Biochemist: The target is a DUF4325 domain-containing protein from Pseudomonadota: MTVAQRNRVRTINILNEFSRTPGGRYYTDGPASGQKFREEVLIPALAENDHLTIEMDGTRGYPSSFLEEAFGGLVREMKWSREEFQRRITLRASPDFSIYISDINFHVSKASDGGRR

The starting minibinder is: SIRRIVREIIREIRRYGRDYYEYYMIRKTEDGYKLTFFADDGEVIVEIVLPEDEAREVLRELREYL

Co-folded model of the target and the binder:
Amino acid sequence: MTVAQRNRVRTINILNEFSRTPGGRYYTDGPASGQKFREEVLIPALAENDHLTIEMDGTRGYPSSFLEEAFGGLVREMKWSREEFQRRITLRASPDFSIYISDINFHVSKASDGGRR
Amino acid sequence: SIRRIVREIIREIRRYGRDYYEYYMIRKTEDGYKLTFFADDGEVIVEIVLPEDEAREVLRELREYL
């Protein structure tokens, strides 16, 4: 008999739960920075949930520094491989916003590979 | 061609006095995807509008170059 395992899954909608205008890398860069999203939204949610789905649509877009600090920074802080990131995080976007998913995947790949040399 | 576009963007960054940009912004517009490259003081170094497929290819190449 297999014990049913509860996987806690949470959807985080960036527009509704964080900012319409994400921007900046660090706290000192503005009120909706990548560092803030990582520290105050992603990390606490990962402590409470096995998987996060991140809905990206509806913001005015995402500067590369925001995405790199939030998601590249997450991978560096957690010391995750890209595979570990994919097990814990699903990114969702409409076609118009899918280019930001491409950006995140690049930043995560680079951050997870950063110790190889 | 994509290579020519990438070369032109790199030339503008270097004319600004840098080896690379500080960050970029991607925004969908009615005319395509607008790529804006910024210096560390928030000043725009270069801005270009491209069709989606070209924007993706340009960014892929720039990440490898810079």

Structural biologist: Every structure and outcome here is a computed prediction, with nothing measured at the bench.

Biochemist: The first step is R to E at position 60, a binder helix 2 residue with no stable target contact. Can I order it without worrying about losing binding?

Structural biologist: No, predicted binding drops. The binder can't be placed reliably, and the contacts don't explain why.

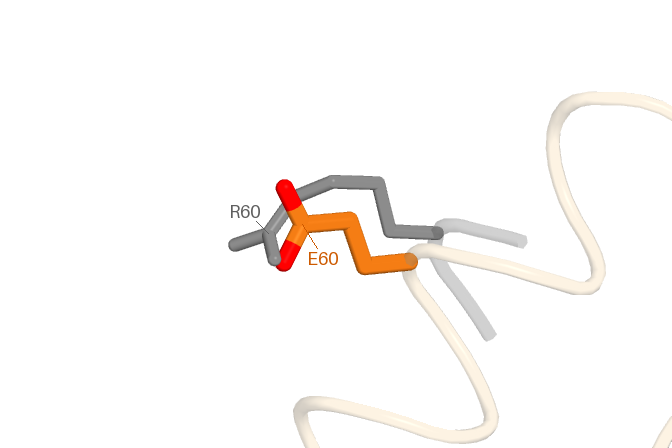
R to E at position 60, old side chain gray and new orange; target residues, blue in close-ups, are too distant to appear. Dashes in these pictures mark polar contacts in a single prediction; the text goes by what most predictions agree on, which may be fewer bonds.

Biochemist: Next come Y to R at position 24 and Y to F at position 33. On strand 1, Y24 touches and hydrogen-bonds to target S64 and D103. On strand 2, Y33 bonds to target D96's backbone and touches I99. Keep or drop?

Structural biologist: Drop it; modelled binding suffers, and the pose is uncertain. Losing either Y24's ring or Y33's hydroxyl could be responsible.

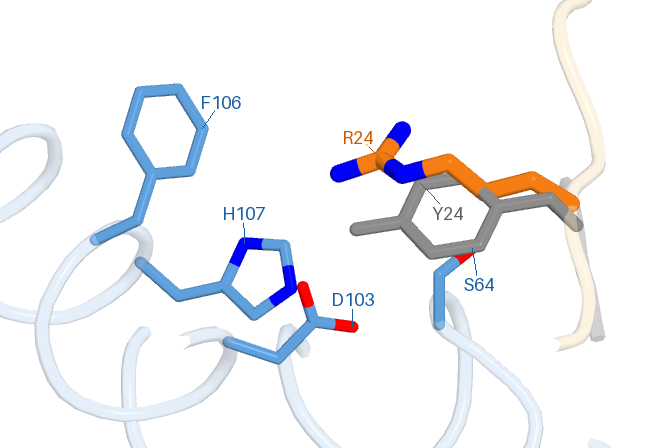
Y to R at position 24, overlaid on the baseline pose, with target S64 and D103.

Biochemist: In helix 2, binder R56 hydrogen-bonds to target S98 and S102 and touches I99. Does R to L at position 56 improve complementarity?

Structural biologist: No, predicted binding worsens, with no dependable pose. Leucine can't make those hydrogen bonds, which this baseline may need.

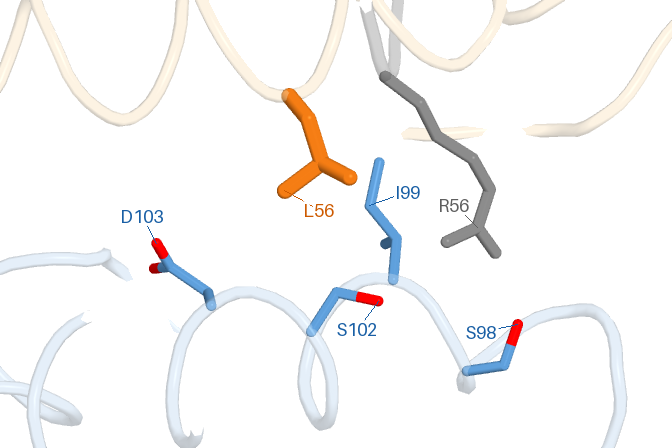
R to L at position 56, with target S98, I99 and S102.

Biochemist: Can I safely order Y to F at position 21, a loop residue without lasting target contact?

Structural biologist: Yes, binding is expected to hold steady, though the baseline stays. Binder L59 gains contact with target I99, while F21 remains unengaged, suggesting the hydroxyl is dispensable.

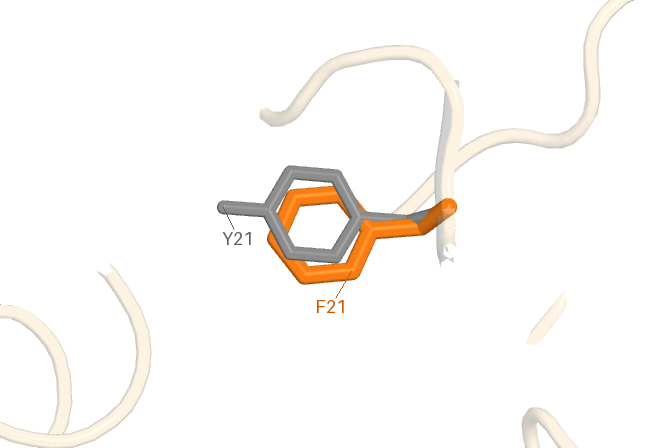
Y to F at position 21, with no target residue nearby.

Biochemist: Would you keep Y to W at position 24 with I to Y at position 26? Y24 engages target S64 and D103; I26 touches target I99 and bonds through its backbone to Y100.

Structural biologist: I'd drop them; computed binding suffers. Placement becomes doubtful, perhaps because one or both larger side chains crowd strand 1.

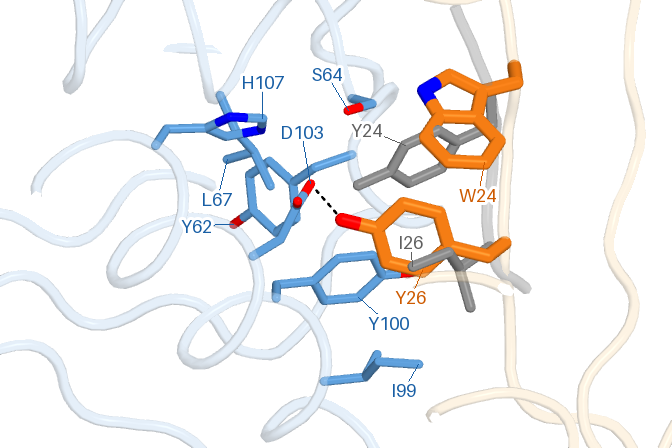
Y to W at position 24 and I to Y at position 26, with target S64, I99, Y100 and D103.

Biochemist: Take E to K at position 22 on strand 1, plus A to V at position 55 and R to E at position 60 in helix 2. None of the original residues holds a target contact. Is complementarity better?

Structural biologist: Yes, predicted binding improves, making this the baseline. V55 reaches target I99, though binder R63 loses its salt bridge to target D103. The added hydrophobic contact may help, but no substitution is isolated here. E60, unfavorable alone, is tolerated in this company.

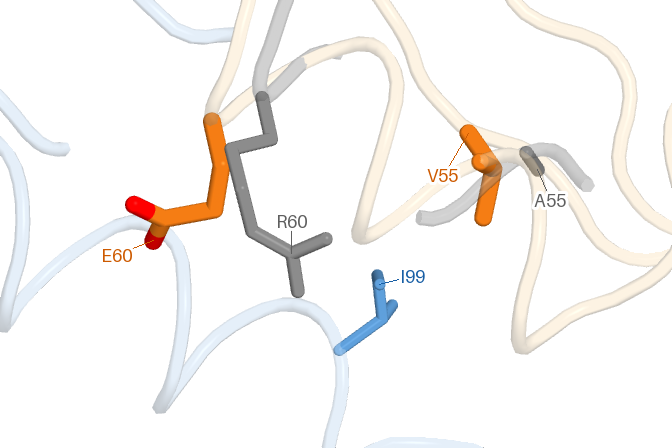
A to V at position 55 and R to E at position 60, with target I99.

Biochemist: On strand 1, M25 lies against target G61, Y62 and P63. Is M to Y at position 25 safe to order?

Structural biologist: No, predicted binding falls sharply, and no clear pose emerges. A rigid ring probably can't follow that loop as flexible methionine does.

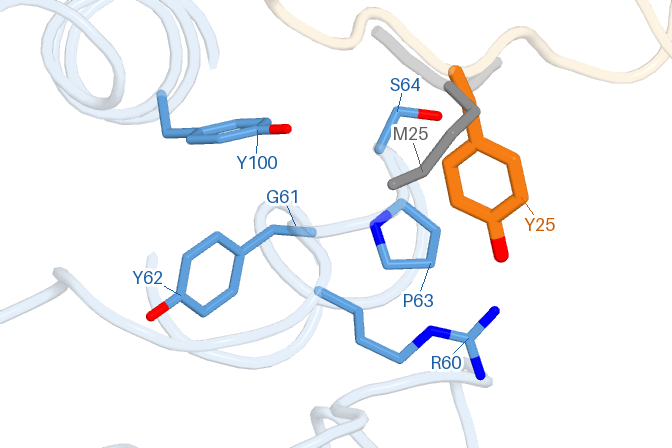
M to Y at position 25, overlaid on the baseline pose, with target G61, Y62 and P63.

Biochemist: Now K to Q at position 28 and L to F at position 66. Strand 1's K28 forms a salt bridge with target D96, and the terminal L66 grazes target K110. Keep or drop?

Structural biologist: Drop it; modelled binding suffers. Q28 still touches D96 without the charge pairing, and F66 brushes target S64, E68 and H107. The binder shifts, regaining R63's bridge to target D103 but losing Y24's packing there and hydrogen bonds to target R60 and S102. Either substitution could be responsible.

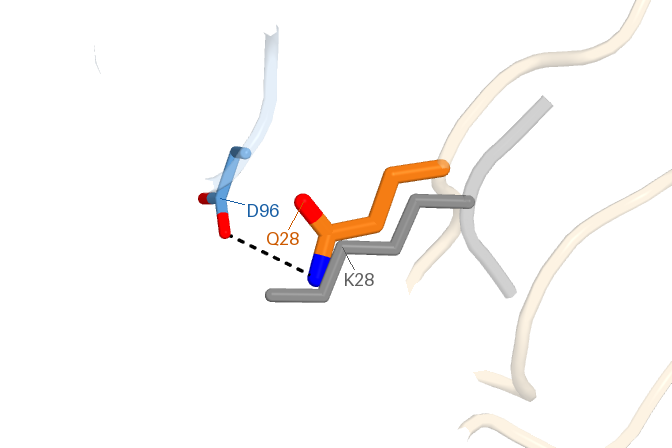
K to Q at position 28, with target D96.

Biochemist: In helix 2, E52 only skims target S98. Does E to Y at position 52 improve the fit?

Structural biologist: No, predicted binding is essentially unchanged, so the baseline stands. The tyrosine finds no steady partner, so its ring apparently adds little.

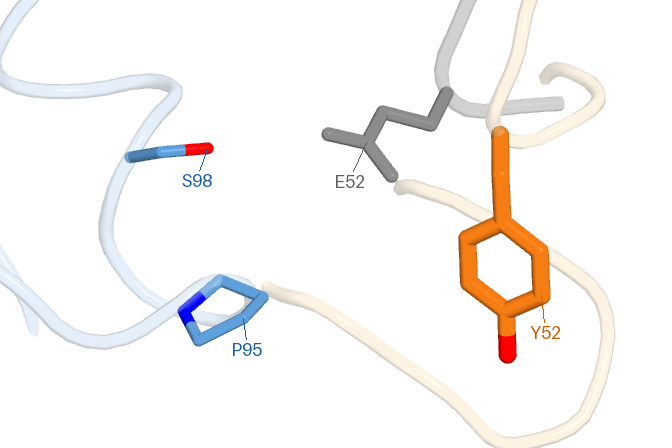
E to Y at position 52, with target P95 and S98.

Biochemist: Can I order I to Y at position 26 with K to D at position 28? I26 engages target I99 and Y100, and K28 pairs with target D96.

Structural biologist: No, expected binding drops steeply, leaving the pose unresolved. Aspartate probably repels D96, and tyrosine may be too bulky beside I99.

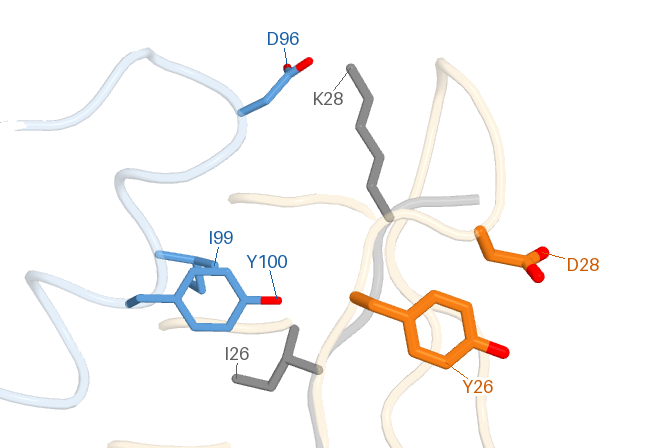
I to Y at position 26 and K to D at position 28, overlaid on the baseline pose, with target D96, I99 and Y100.

Biochemist: This step combines Y to N at position 23, M to L at position 25 and E to R at position 52. Y23 touches target P63, M25 covers target G61 through P63, and E52 skims target S98. Would you keep it?

Structural biologist: No, computed binding suffers, with no trustworthy placement. Poorer packing around the proline is plausible, but the three effects can't be separated.

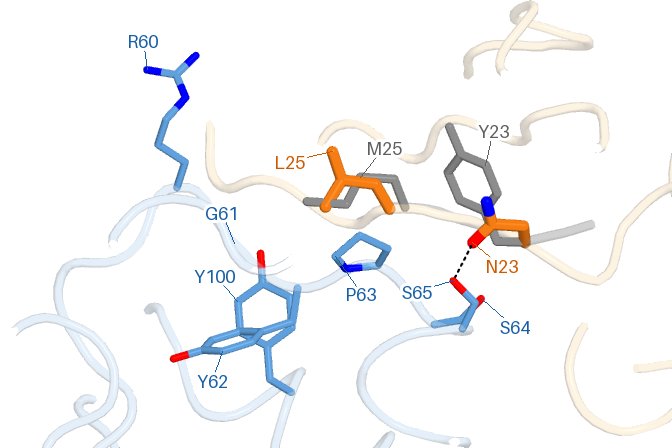
Y to N at position 23 and M to L at position 25, with target G61, Y62 and P63.

Biochemist: Y24 meets target S64 and D103, and I26 meets target I99 and Y100. Do Y to L at position 24 and I to V at position 26 improve complementarity?

Structural biologist: No, predicted binding is much worse, and the binder has no settled position. Leucine lacks a hydroxyl for D103, and both smaller side chains may leave gaps.

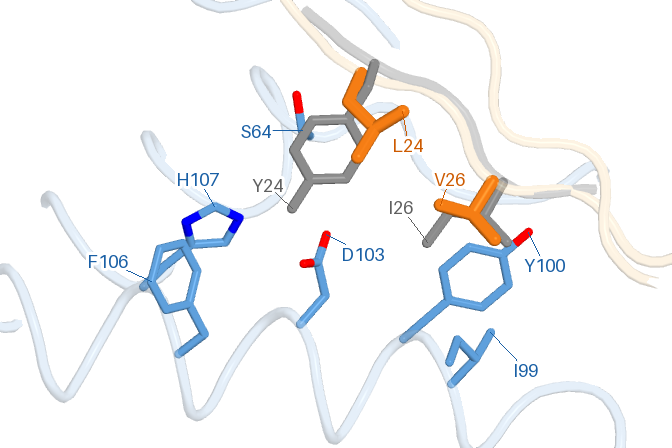
Y to L at position 24 and I to V at position 26, overlaid on the baseline pose, with target S64, I99 and D103.

Biochemist: Binder L66 just grazes target K110. Can I order L to Q at position 66 without losing binding?

Structural biologist: No, modelled binding drops. Q66 touches target F106 and bonds through its backbone to K110, but the binder shifts. Despite other new contacts, Y24 loses target D103 and binder R27 loses its bond to target R60, which may outweigh the gains.

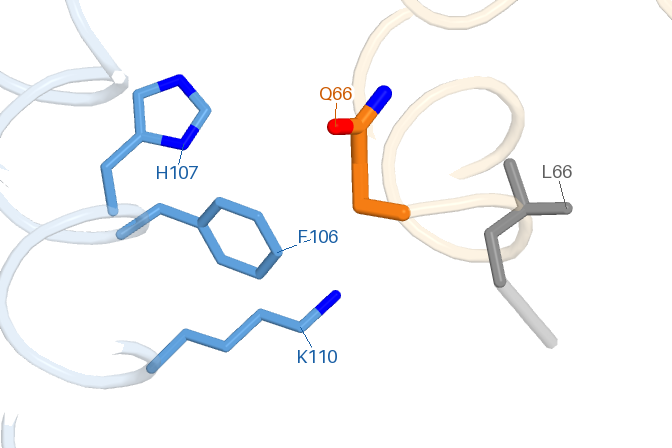
L to Q at position 66, with target F106, H107 and K110.

Biochemist: On this baseline, binder R56 only hydrogen-bonds to target S102. Would you keep or drop R to L at position 56?

Structural biologist: Keep it; predicted binding improves, and it becomes the baseline. Leucine nestles against target I99 and S102. The same substitution hurt the starting design, where arginine made more contacts. With less to lose, and V55 alongside, hydrophobic packing may now be the better trade.

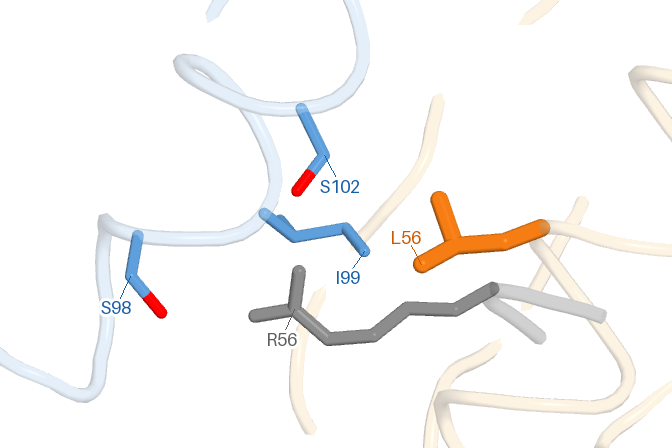
R to L at position 56, with target S98, I99 and S102.

Biochemist: On strand 3, I48 has no persistent target contact. Does I to L at position 48 improve the fit?

Structural biologist: No, computed binding worsens greatly. Leucine makes no steady contact either, so the interface offers no explanation; the binder's own packing might be disturbed.

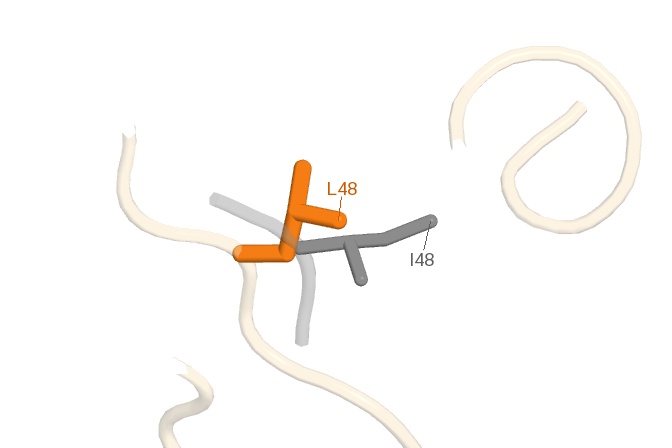
I to L at position 48, with no target residue nearby.

Biochemist: Can I safely order I to L at position 13, in helix 1, with D to N at position 41, in a loop? Neither original residue engages the target.

Structural biologist: Yes, binding is predicted to improve, and both join the baseline. Neither new residue engages it, but binder L59 now rests on target F106. The effect seems indirect and can't be assigned to either substitution.

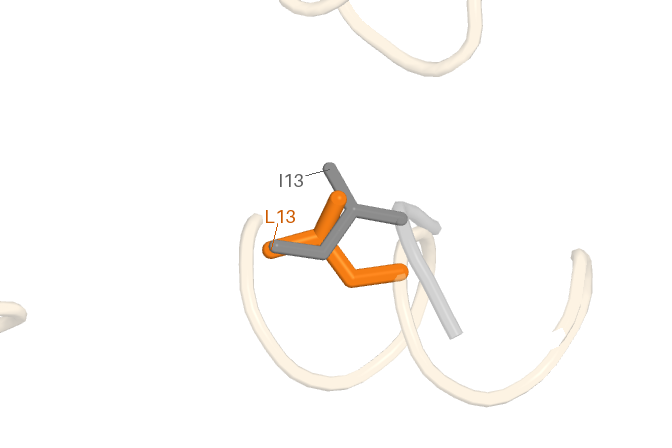
I to L at position 13, with no target residue nearby.

Biochemist: Next are K to F at position 22 and E to Y at position 60. K22 has no stable target partner, and E60 brushes target F106. Keep or drop?

Structural biologist: Drop it; modelled binding suffers badly, without a reliable pose. Such sparse contacts don't explain it, though these sites may prefer polar side chains to rings.

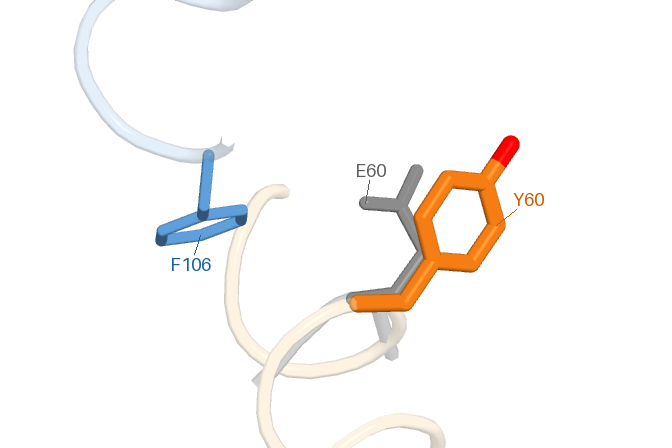
E to Y at position 60, overlaid on the baseline pose, with target F106.

Biochemist: K28 pairs with target D96, and L66 lightly touches target K110. Do K to N at position 28 and L to D at position 66 improve complementarity?

Structural biologist: No, predicted binding is far worse, and placement is uncertain. Losing the salt bridge may contribute, but position 66 is also sensitive on its own.

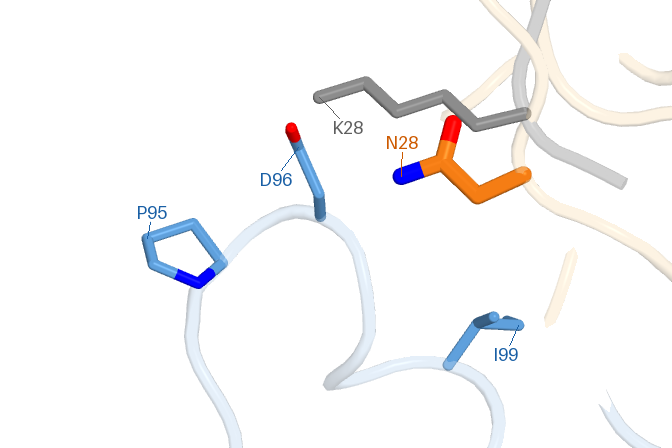
K to N at position 28, overlaid on the baseline pose, with target P95, D96 and I99.

Biochemist: Can I order Y to W at position 24 with R to E at position 27? Y24 now touches and bonds to target S64, D103 and H107, while R27, on the same strand, bonds to target R60's backbone.

Structural biologist: No, expected binding falls heavily, with no convincing pose. Tryptophan lacks tyrosine's hydroxyl, and glutamate's side chain can't donate a hydrogen bond to a backbone carbonyl, so either could contribute.

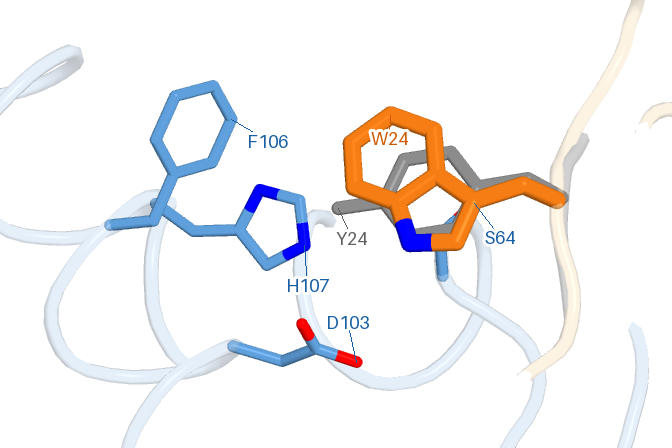
Y to W at position 24, with target S64, D103 and H107.

Biochemist: Which design is best overall?

Structural biologist: The one carrying L13, K22, N41, V55, L56 and E60, predicted to bind far better than the start, with a confidently modelled interface: SIRRIVREIIRELRRYGRDYYKYYMIRKTEDGYKLTFFADNGEVIVEIVLPEDEVLEVLEELREYL

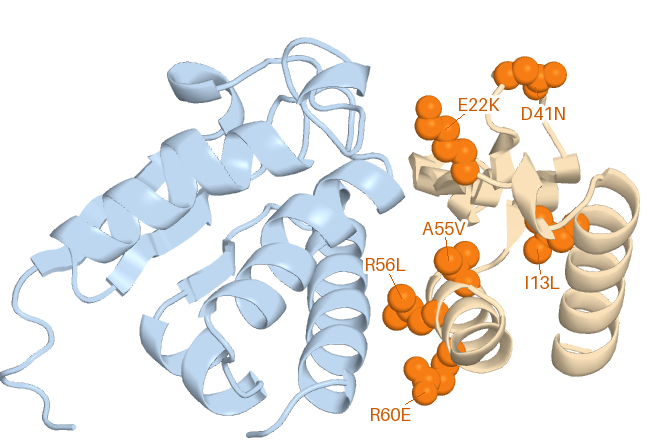
The final complex, target pale blue and binder pale orange, with side chains that differ from the start as orange spheres.

Biochemist: So what does this target want from a binder?

Structural biologist: The predictions favor a strand that pairs backbone to backbone with target S64. Along it, they favor tyrosine at 24 for target D103 and H107, Y23 and flexible M25 against target P63, and medium-sized, hydrophobic I26 against target I99. Binder R27 donates a hydrogen bond to target R60's backbone, and K28 supplies a positive charge for target D96.

On helix 2, they favor modest hydrophobic side chains, with L56 at target I99 and S102 and L59 at target F106, although L56 helps only in the later context. Binder Y33 and E52 also touch I99, while R63 reaches target F106 and K110 and forms a salt bridge with D113.

They disfavor tyrosine at 25 and variants that resize 24 or 26 or remove the positive charge at 28, though the evidence for those three comes from combined substitutions. Leucine at 48 and replacements for L66 are also best avoided, even though the original residues make little or no target contact.